# Shaping a minibinder against a Nocardioides PKD domain-containing protein

The target was a PKD domain-containing protein from Nocardioides, possibly a single domain of it: MFTVYVTMPGRPTESSTECIEPGDPVDPGAQTPTVDIPGEALSAFKKVELPASTIEIQPPGGETLVNFKTILSTQAERHQIPVTLEKVKIDLVLEVWPSHFKWHHGDGTEQESAVAGMKWTDGADVDSAGFITHVYTTTLDAARVSVDTTWSAQFKVVGDKDWRPVDGTVTKVGAPATLGVLEAKPQLVTSPN

The starting design was an 82-residue minibinder: DLTASYDPEERTLELATRLPDGERVTVNLRIRDLSAEEFKREADEIKRNIRSLIREAKRQGRSSEKLERFLFWFAMMVAQLQ

The binder met the target mainly through two elements. Its second helix lay across a patch of strands and loops that included target Gln58, Pro59, Pro60, Leu65, Phe68 and Trp120. Its first strand ran beside target Ala184 to Gln187, making backbone hydrogen bonds. In addition, Lys47 on the binder's first helix formed a salt bridge with target Asp122.

Every structure and binding outcome here was computed, and none was measured. All changes were made to the binder, each step starting from the best design so far.

## Step 1: Asp1Thr

Carrying Asp1Thr, the binder was predicted to hold the target about as well as the starting design did. Neither residue made steady contact from this terminal loop, so the lost charge probably mattered little. The change was not kept.

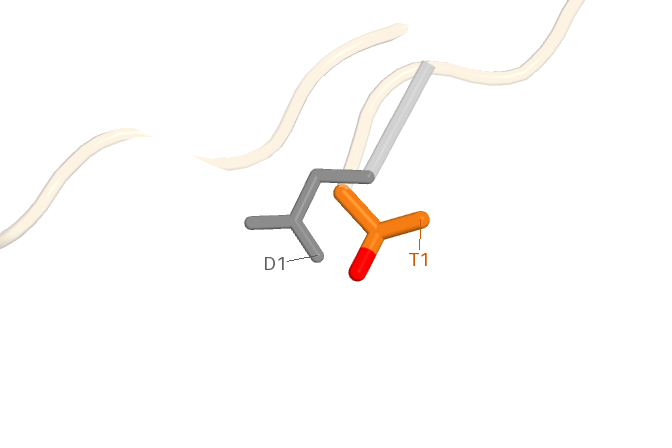
Asp1Thr is shown with the old side chain in gray and the new in orange, with no target residue (blue in these close-ups) near enough to draw. Here and below, any dashes link polar atoms that lie close in one sampled model; only those that persist from model to model count as bonds in the text.

## Step 2: Tyr6Leu and Ala79Val

The binder was altered by Tyr6Leu and Ala79Val, and its predicted grip loosened. In the first strand, Tyr6 had made backbone hydrogen bonds with target Lys185 and Gln187, whereas leucine only grazed Lys185. On the second helix, Val79 met target Trp120 as alanine had. Weaker strand pairing is a plausible cause, but the changes were not tested separately. Both were dropped.

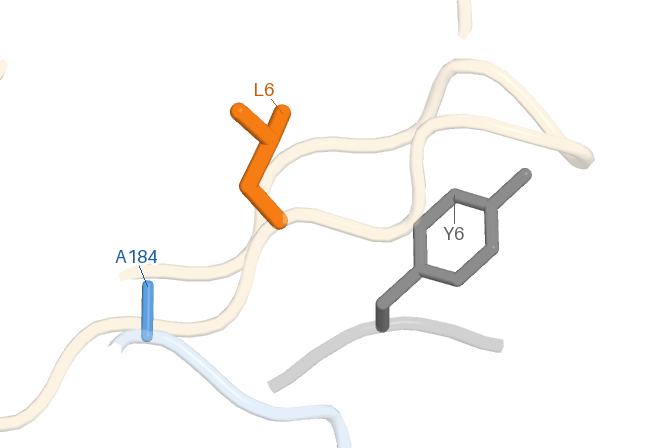
Tyr6Leu is shown near target Ala184, with the old binder laid onto the new pose.

## Step 3: Asp7Leu and Ala75Val

After Asp7Leu and Ala75Val, the binder was predicted to hold on more loosely than the best design so far. Position 7, in the first strand, lost its faint contact with target Gln187. On the second helix, Val75 still lay against target Trp120 and Asp122, while Gln80 lost touch with target Val126. Neither change could be blamed alone, and neither was kept.

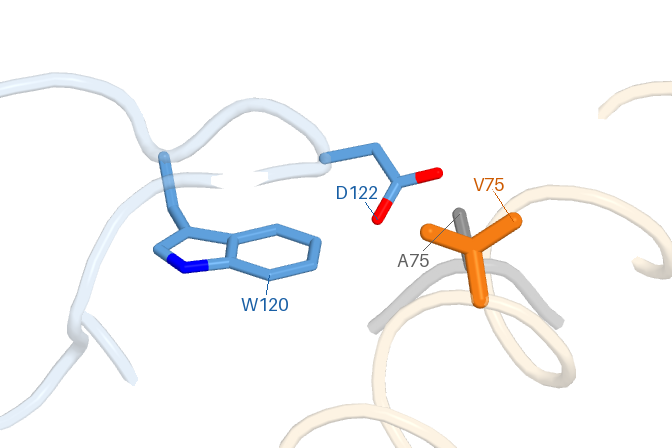
Ala75Val is shown with target Trp120 and Asp122.

## Step 4: Gln80Met

Compared with the best design so far, the binder carrying Gln80Met showed a loss of predicted affinity. Gln80, late in the second helix, had rested against target Phe68, Lys69 and Val126 and hydrogen-bonded to the Lys69 backbone. Methionine kept only the packing against Phe68 and Lys69. Its side chain cannot donate a hydrogen bond, which probably explains the loss. Glutamine stayed.

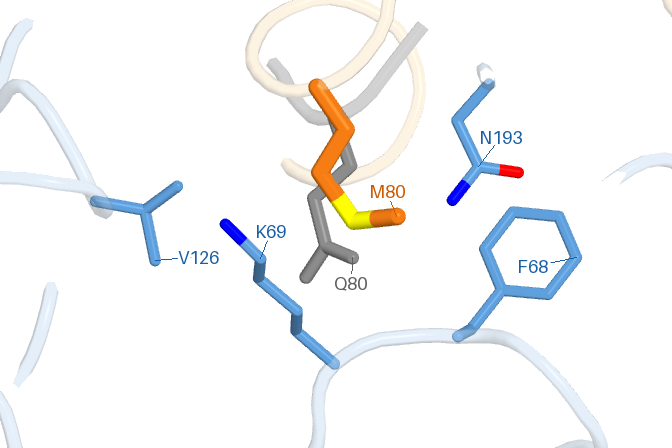
Gln80Met is shown with target Phe68, Lys69, Val126 and Asn193.

## Step 5: Ser5Ala

The modelled complex bearing Ser5Ala was likely no tighter or looser than the best design so far. This first-strand serine had hydrogen-bonded to target Gln187, which alanine scarcely reached. Binder Trp73 gained contact with target Phe68, and binder Gln80 lost target Val126. The hydroxyl's bond seemed dispensable or easily offset, but with no clear gain, serine remained.

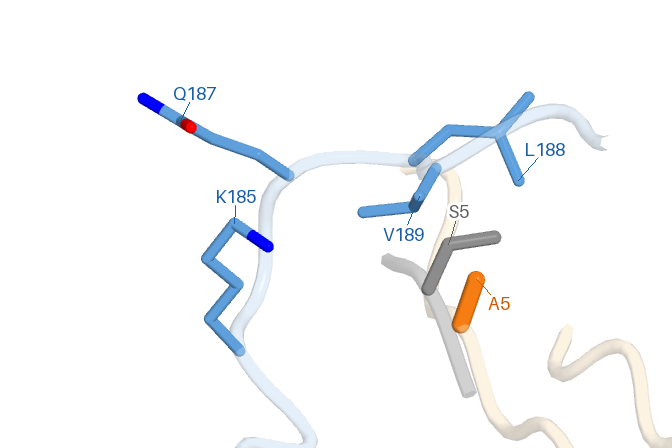
Ser5Ala is shown with target Lys185, Gln187, Leu188 and Val189.

## Step 6: Ala4Pro and Ala75Met

Carrying Ala4Pro and Ala75Met, the binder formed a stronger predicted interaction than the best design so far. Ala4 had touched target Ala184 and made a backbone hydrogen bond with Lys185. Proline, which lacks a backbone NH, instead set its nonpolar ring against target Leu65 and Leu182. Further along the strand, binder Tyr6 gained contact with target Phe68 and a backbone hydrogen bond with Ala184.

Met75 kept alanine's target partners, Trp120 and Asp122, and binder Gln80 lost target Val126. The reseated strand, the longer side chain at 75, or both may have helped. Both changes were carried forward.

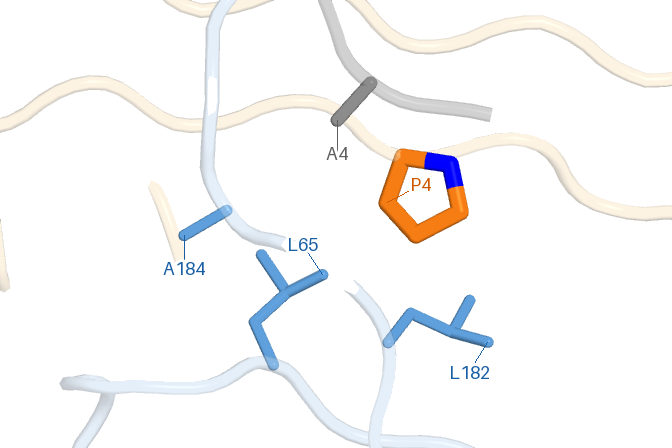
Ala4Pro is shown with target Leu65, Leu182 and Ala184.

## Step 7: Asp7Glu

The binder was altered by Asp7Glu, which loosened its modelled grip. Aspartate had only brushed target Ala184, while the longer glutamate lay against Gln187. Binder Trp73 gained target Phe68, but binder Tyr6 lost both that residue and its backbone bond to target Ala184. Since the charge was unchanged, the extra length may have drawn the strand out of place. Aspartate stayed.

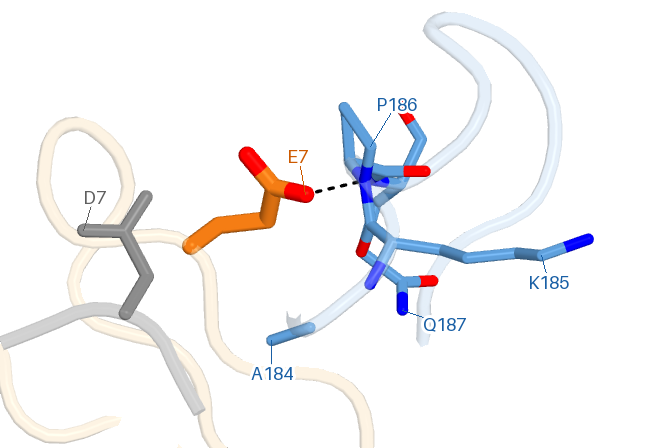
Asp7Glu is shown with target Ala184, Lys185, Pro186 and Gln187.

## Step 8: Phe72Tyr

After Phe72Tyr, the binder was expected to hold on more loosely than the best design so far. On the second helix, Phe72 had touched target Gln58, Pro60 and Trp120, and tyrosine retained only Pro60. A hydroxyl at the tip of the rigid ring may have fitted poorly, costing contacts without earning a hydrogen bond. The change was dropped.

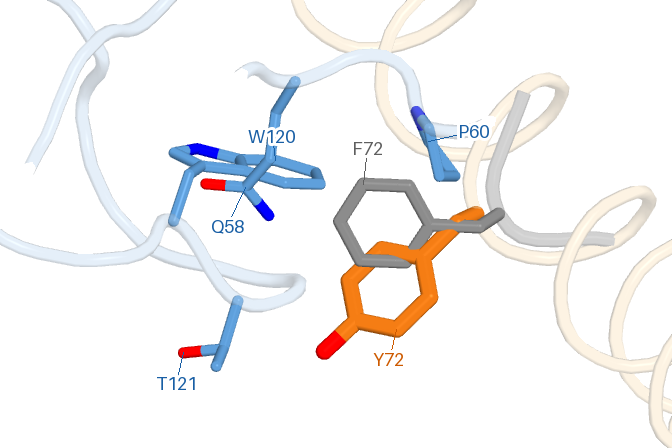
Phe72Tyr is shown with target Gln58, Pro60, Trp120 and Thr121.

## Step 9: Lys47Arg

Compared with the best design so far, the binder carrying Lys47Arg showed essentially no change in computed affinity. Both positively charged side chains reached from the first helix to form a salt bridge with target Asp122, so either seemed adequate. Lysine remained.

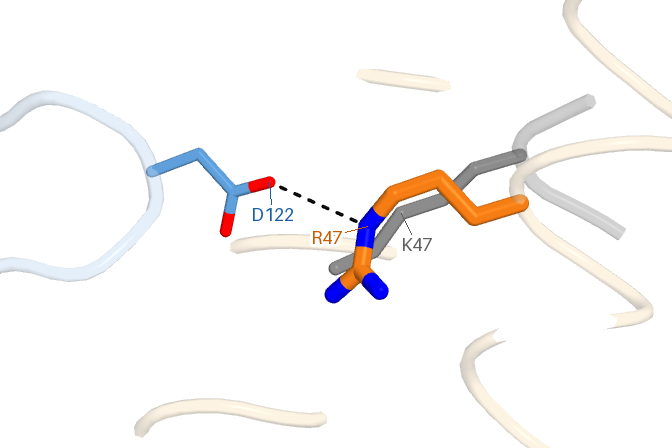
Lys47Arg is shown with target Asp122.

## Step 10: Met76Ile

The predicted complex bearing Met76Ile was likely tighter than with the best design so far. From the second helix, Met76 had touched target Gln58, Pro59, Phe68, Ile71 and Trp120. Isoleucine kept all but Phe68, which binder Leu81 now reached, and binder Met77 picked up target Leu65. The shorter, less flexible side chain may have let the helix settle better on this largely nonpolar patch. Ile76 was carried forward.

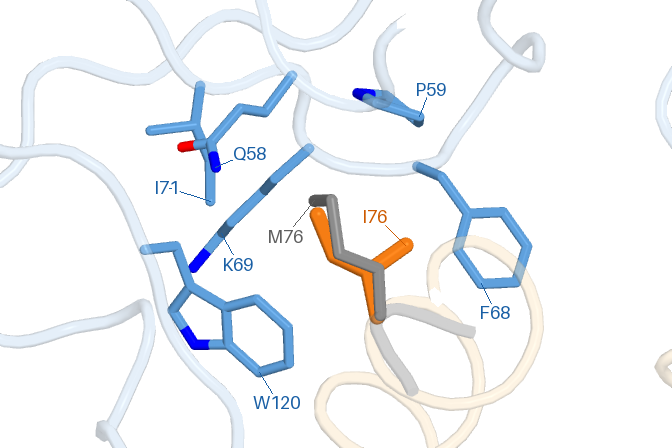
Met76Ile is shown with target Gln58, Pro59, Phe68, Lys69, Ile71 and Trp120.

## Step 11: Trp73Phe

Carrying Trp73Phe, the binder formed a far weaker predicted interaction than the best design so far. This second-helix tryptophan had spanned target Pro59, Glu63, Thr64 and Leu65, and the smaller ring no longer reached Glu63.

The binder's first strand changed partners too. Pro4 gained target Ala184 and Ser5 bonded to the target Lys185 backbone, but Tyr6 lost target Phe68 and Ala184, and Asp7 lost its packing against Lys185. The large indole may therefore have helped seat both helix and strand. Tryptophan stayed.

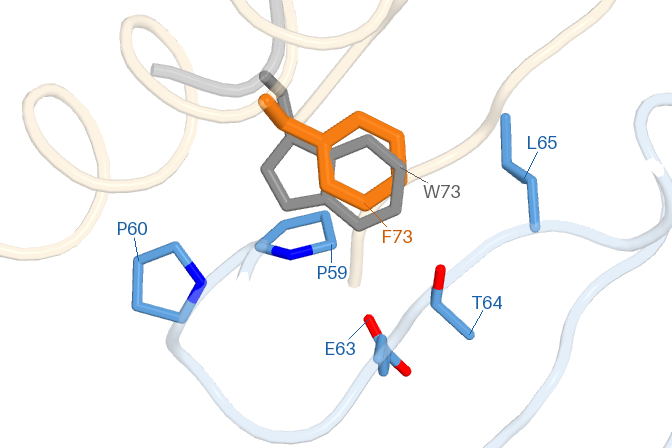
Trp73Phe is shown with target Pro59, Pro60, Glu63, Thr64 and Leu65.

## Step 12: Arg51Lys

The binder was altered by Arg51Lys, and its predicted grip stayed about as it was. Arg51, on the first helix, had formed a salt bridge with target Asp122, while lysine made no lasting contact. That bridge may have been expendable because binder Lys47 also paired with Asp122. Arginine remained.

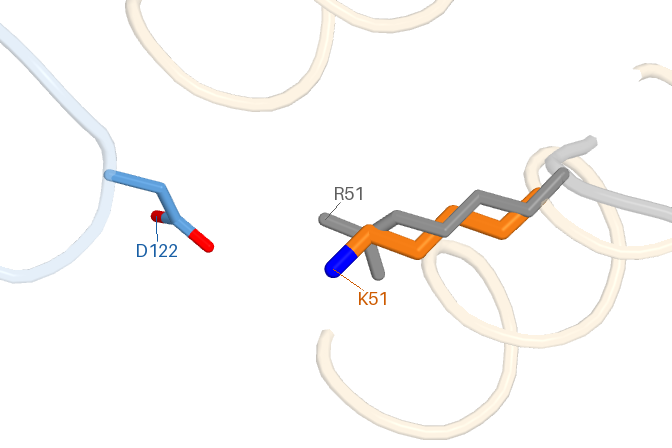
Arg51Lys is shown with target Asp122.

## Step 13: Pro4Tyr

After Pro4Tyr, the binder was predicted to hold on far more loosely than the best design so far. Tyrosine kept proline's target partners, Leu65 and Leu182, added Glu183 and Ala184, and hydrogen-bonded to the Glu183 backbone. Binder Ile76 also gained target Phe68.

However, binder Tyr6 lost Phe68 and its backbone bond to target Ala184, and binder Asp7 traded target Lys185 for Gln187. The bulky ring probably won its local contacts at the expense of the rest of the strand. Proline stayed.

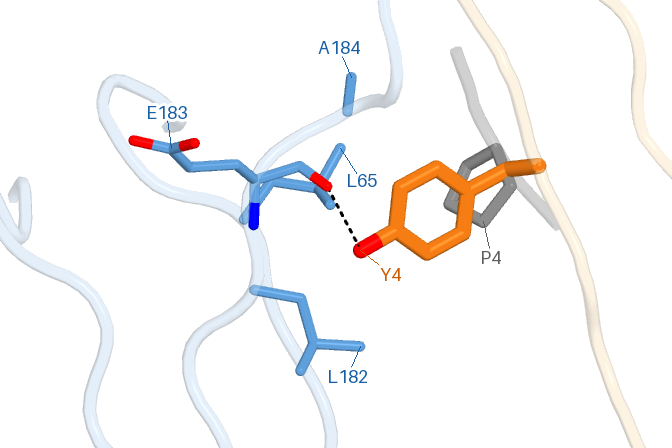
Pro4Tyr is shown with target Leu65, Leu182, Glu183 and Ala184.

## Step 14: Arg24Lys and Gln80Lys

Compared with the best design so far, the binder carrying Arg24Lys and Gln80Lys showed a large loss of predicted affinity. Position 24, in the third strand, had no steady target contact before or after. Lys80 lost glutamine's packing against target Phe68 and Lys69 and its bond to the Lys69 backbone, and the binder adopted a different pose. Position 80 is the likelier cause, perhaps through repulsion from Lys69, though this change was not isolated. Both were dropped.

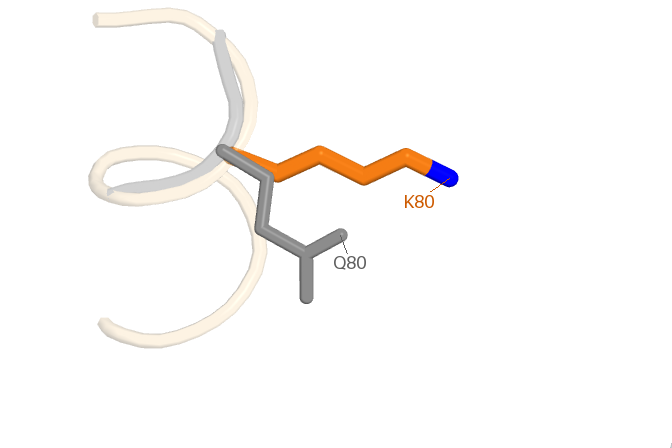
Gln80Lys is shown with the old binder laid onto the new pose and no target residue near enough to draw.

## Step 15: Phe72Glu

The modelled complex bearing Phe72Glu was likely tighter than with the best design so far. Phenylalanine had by now lain against target Gln58, Pro59, Pro60 and Trp120. Glutamate kept Pro60 and hydrogen-bonded to Gln58. Binder Ser5 and Trp73 gained target Pro186 and Pro60 respectively, while binder Ile76 lost target Ile71.

Tyrosine had also added polarity here but found no partner, so the benefit plausibly came from a flexible side chain placing an acceptor beside Gln58. Glu72 was carried forward.

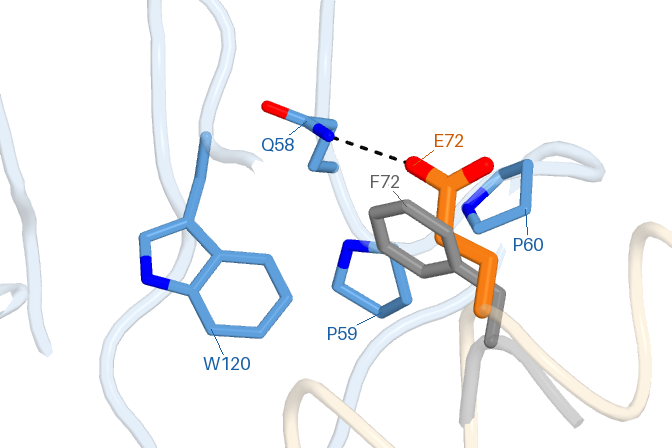
Phe72Glu is shown with target Gln58, Pro59, Pro60 and Trp120.

## Step 16: Glu14Phe

Carrying Glu14Phe, the binder formed a predicted interaction that roughly matched the best design so far. Neither residue engaged the target from the second strand, which probably explains why so drastic a swap mattered little. Glutamate remained.

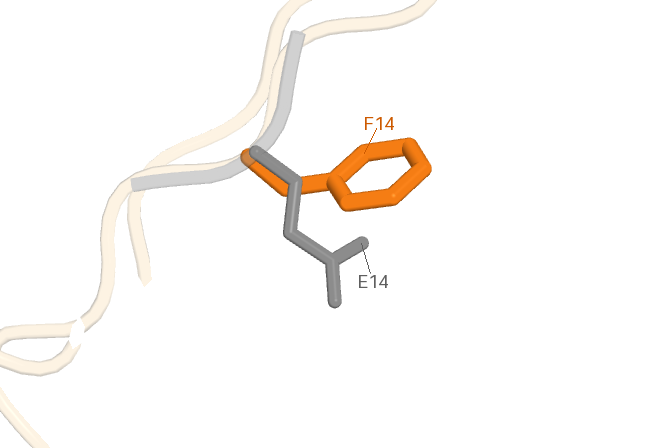
Glu14Phe is shown with no target residue near enough to draw.

## Step 17: Ser5Asp

The binder was altered by Ser5Asp, and its predicted grip loosened greatly. Serine had touched target Pro186, whereas aspartate lay against Lys185, and the pose shifted. Binder Ile76 gained target Phe68, but binder Pro4 lost target Leu182, and binder Tyr6 lost Phe68 and its bond to target Ala184. Alanine had been tolerated here in the starting design, so the added carboxylate seems a likelier cause than the missing hydroxyl. Serine stayed.

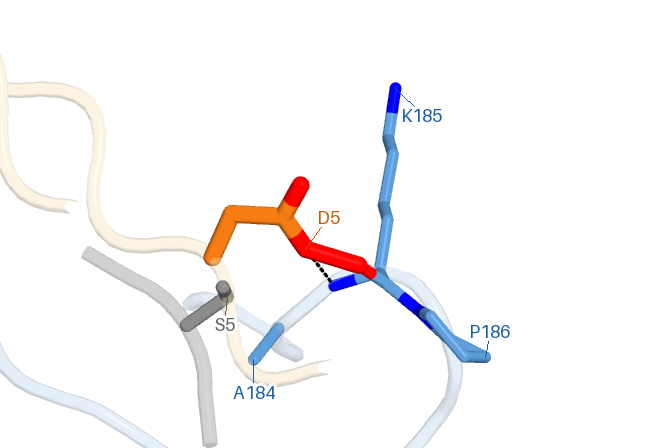
Ser5Asp is shown with target Ala184, Lys185 and Pro186.

## The resulting design

The best design overall was: DLTPSYDPEERTLELATRLPDGERVTVNLRIRDLSAEEFKREADEIKRNIRSLIREAKRQGRSSEKLERFLEWFMIMVAQLQ

It carried Ala4Pro, Phe72Glu, Ala75Met and Met76Ile. It was predicted to bind far better than the starting design, with a confidently modelled interface.

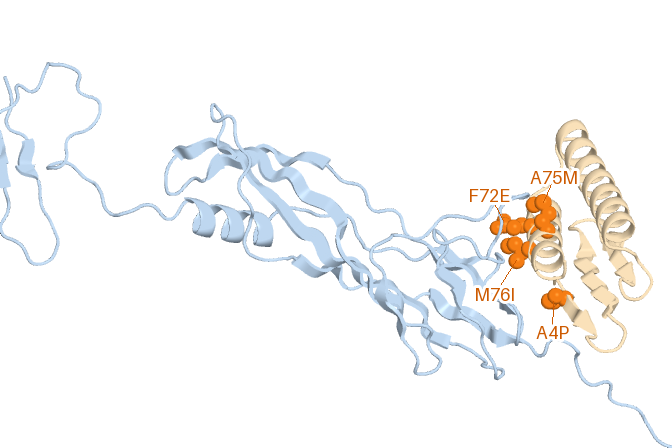
The whole final complex is shown with the target in pale blue, the binder in pale orange and the changed side chains as orange spheres.

## What this target wants from a binder

On the binder's second helix, the predictions favored a large aromatic, Trp73, over target Pro59 and Glu63 to Leu65, and a compact, branched Ile76 against target Gln58, Pro59 and Trp120. Binder Met75, Met77 and Ala79 completed this nonpolar face. Polar residues were favored where they found a hydrogen-bond partner: Glu72 with target Gln58, and Gln80 with the target Lys69 backbone. On the first helix, either lysine or arginine at 47 suited target Asp122.

In the binder's first strand, the favored designs had Pro4 against target Leu65 and Leu182, a small neutral residue at 5, Tyr6 against target Phe68 with a backbone bond to Ala184, and Asp7 paired with target Lys185. Once those Tyr6 contacts had formed, their loss repeatedly accompanied weaker predicted binding, even when new contacts appeared.

The predictions argued against tyrosine at binder positions 4 or 72, aspartate at 5, a longer acid at 7, a smaller ring at 73, and giving up the amide at 80. Changes confined to positions away from the interface brought no predicted gain.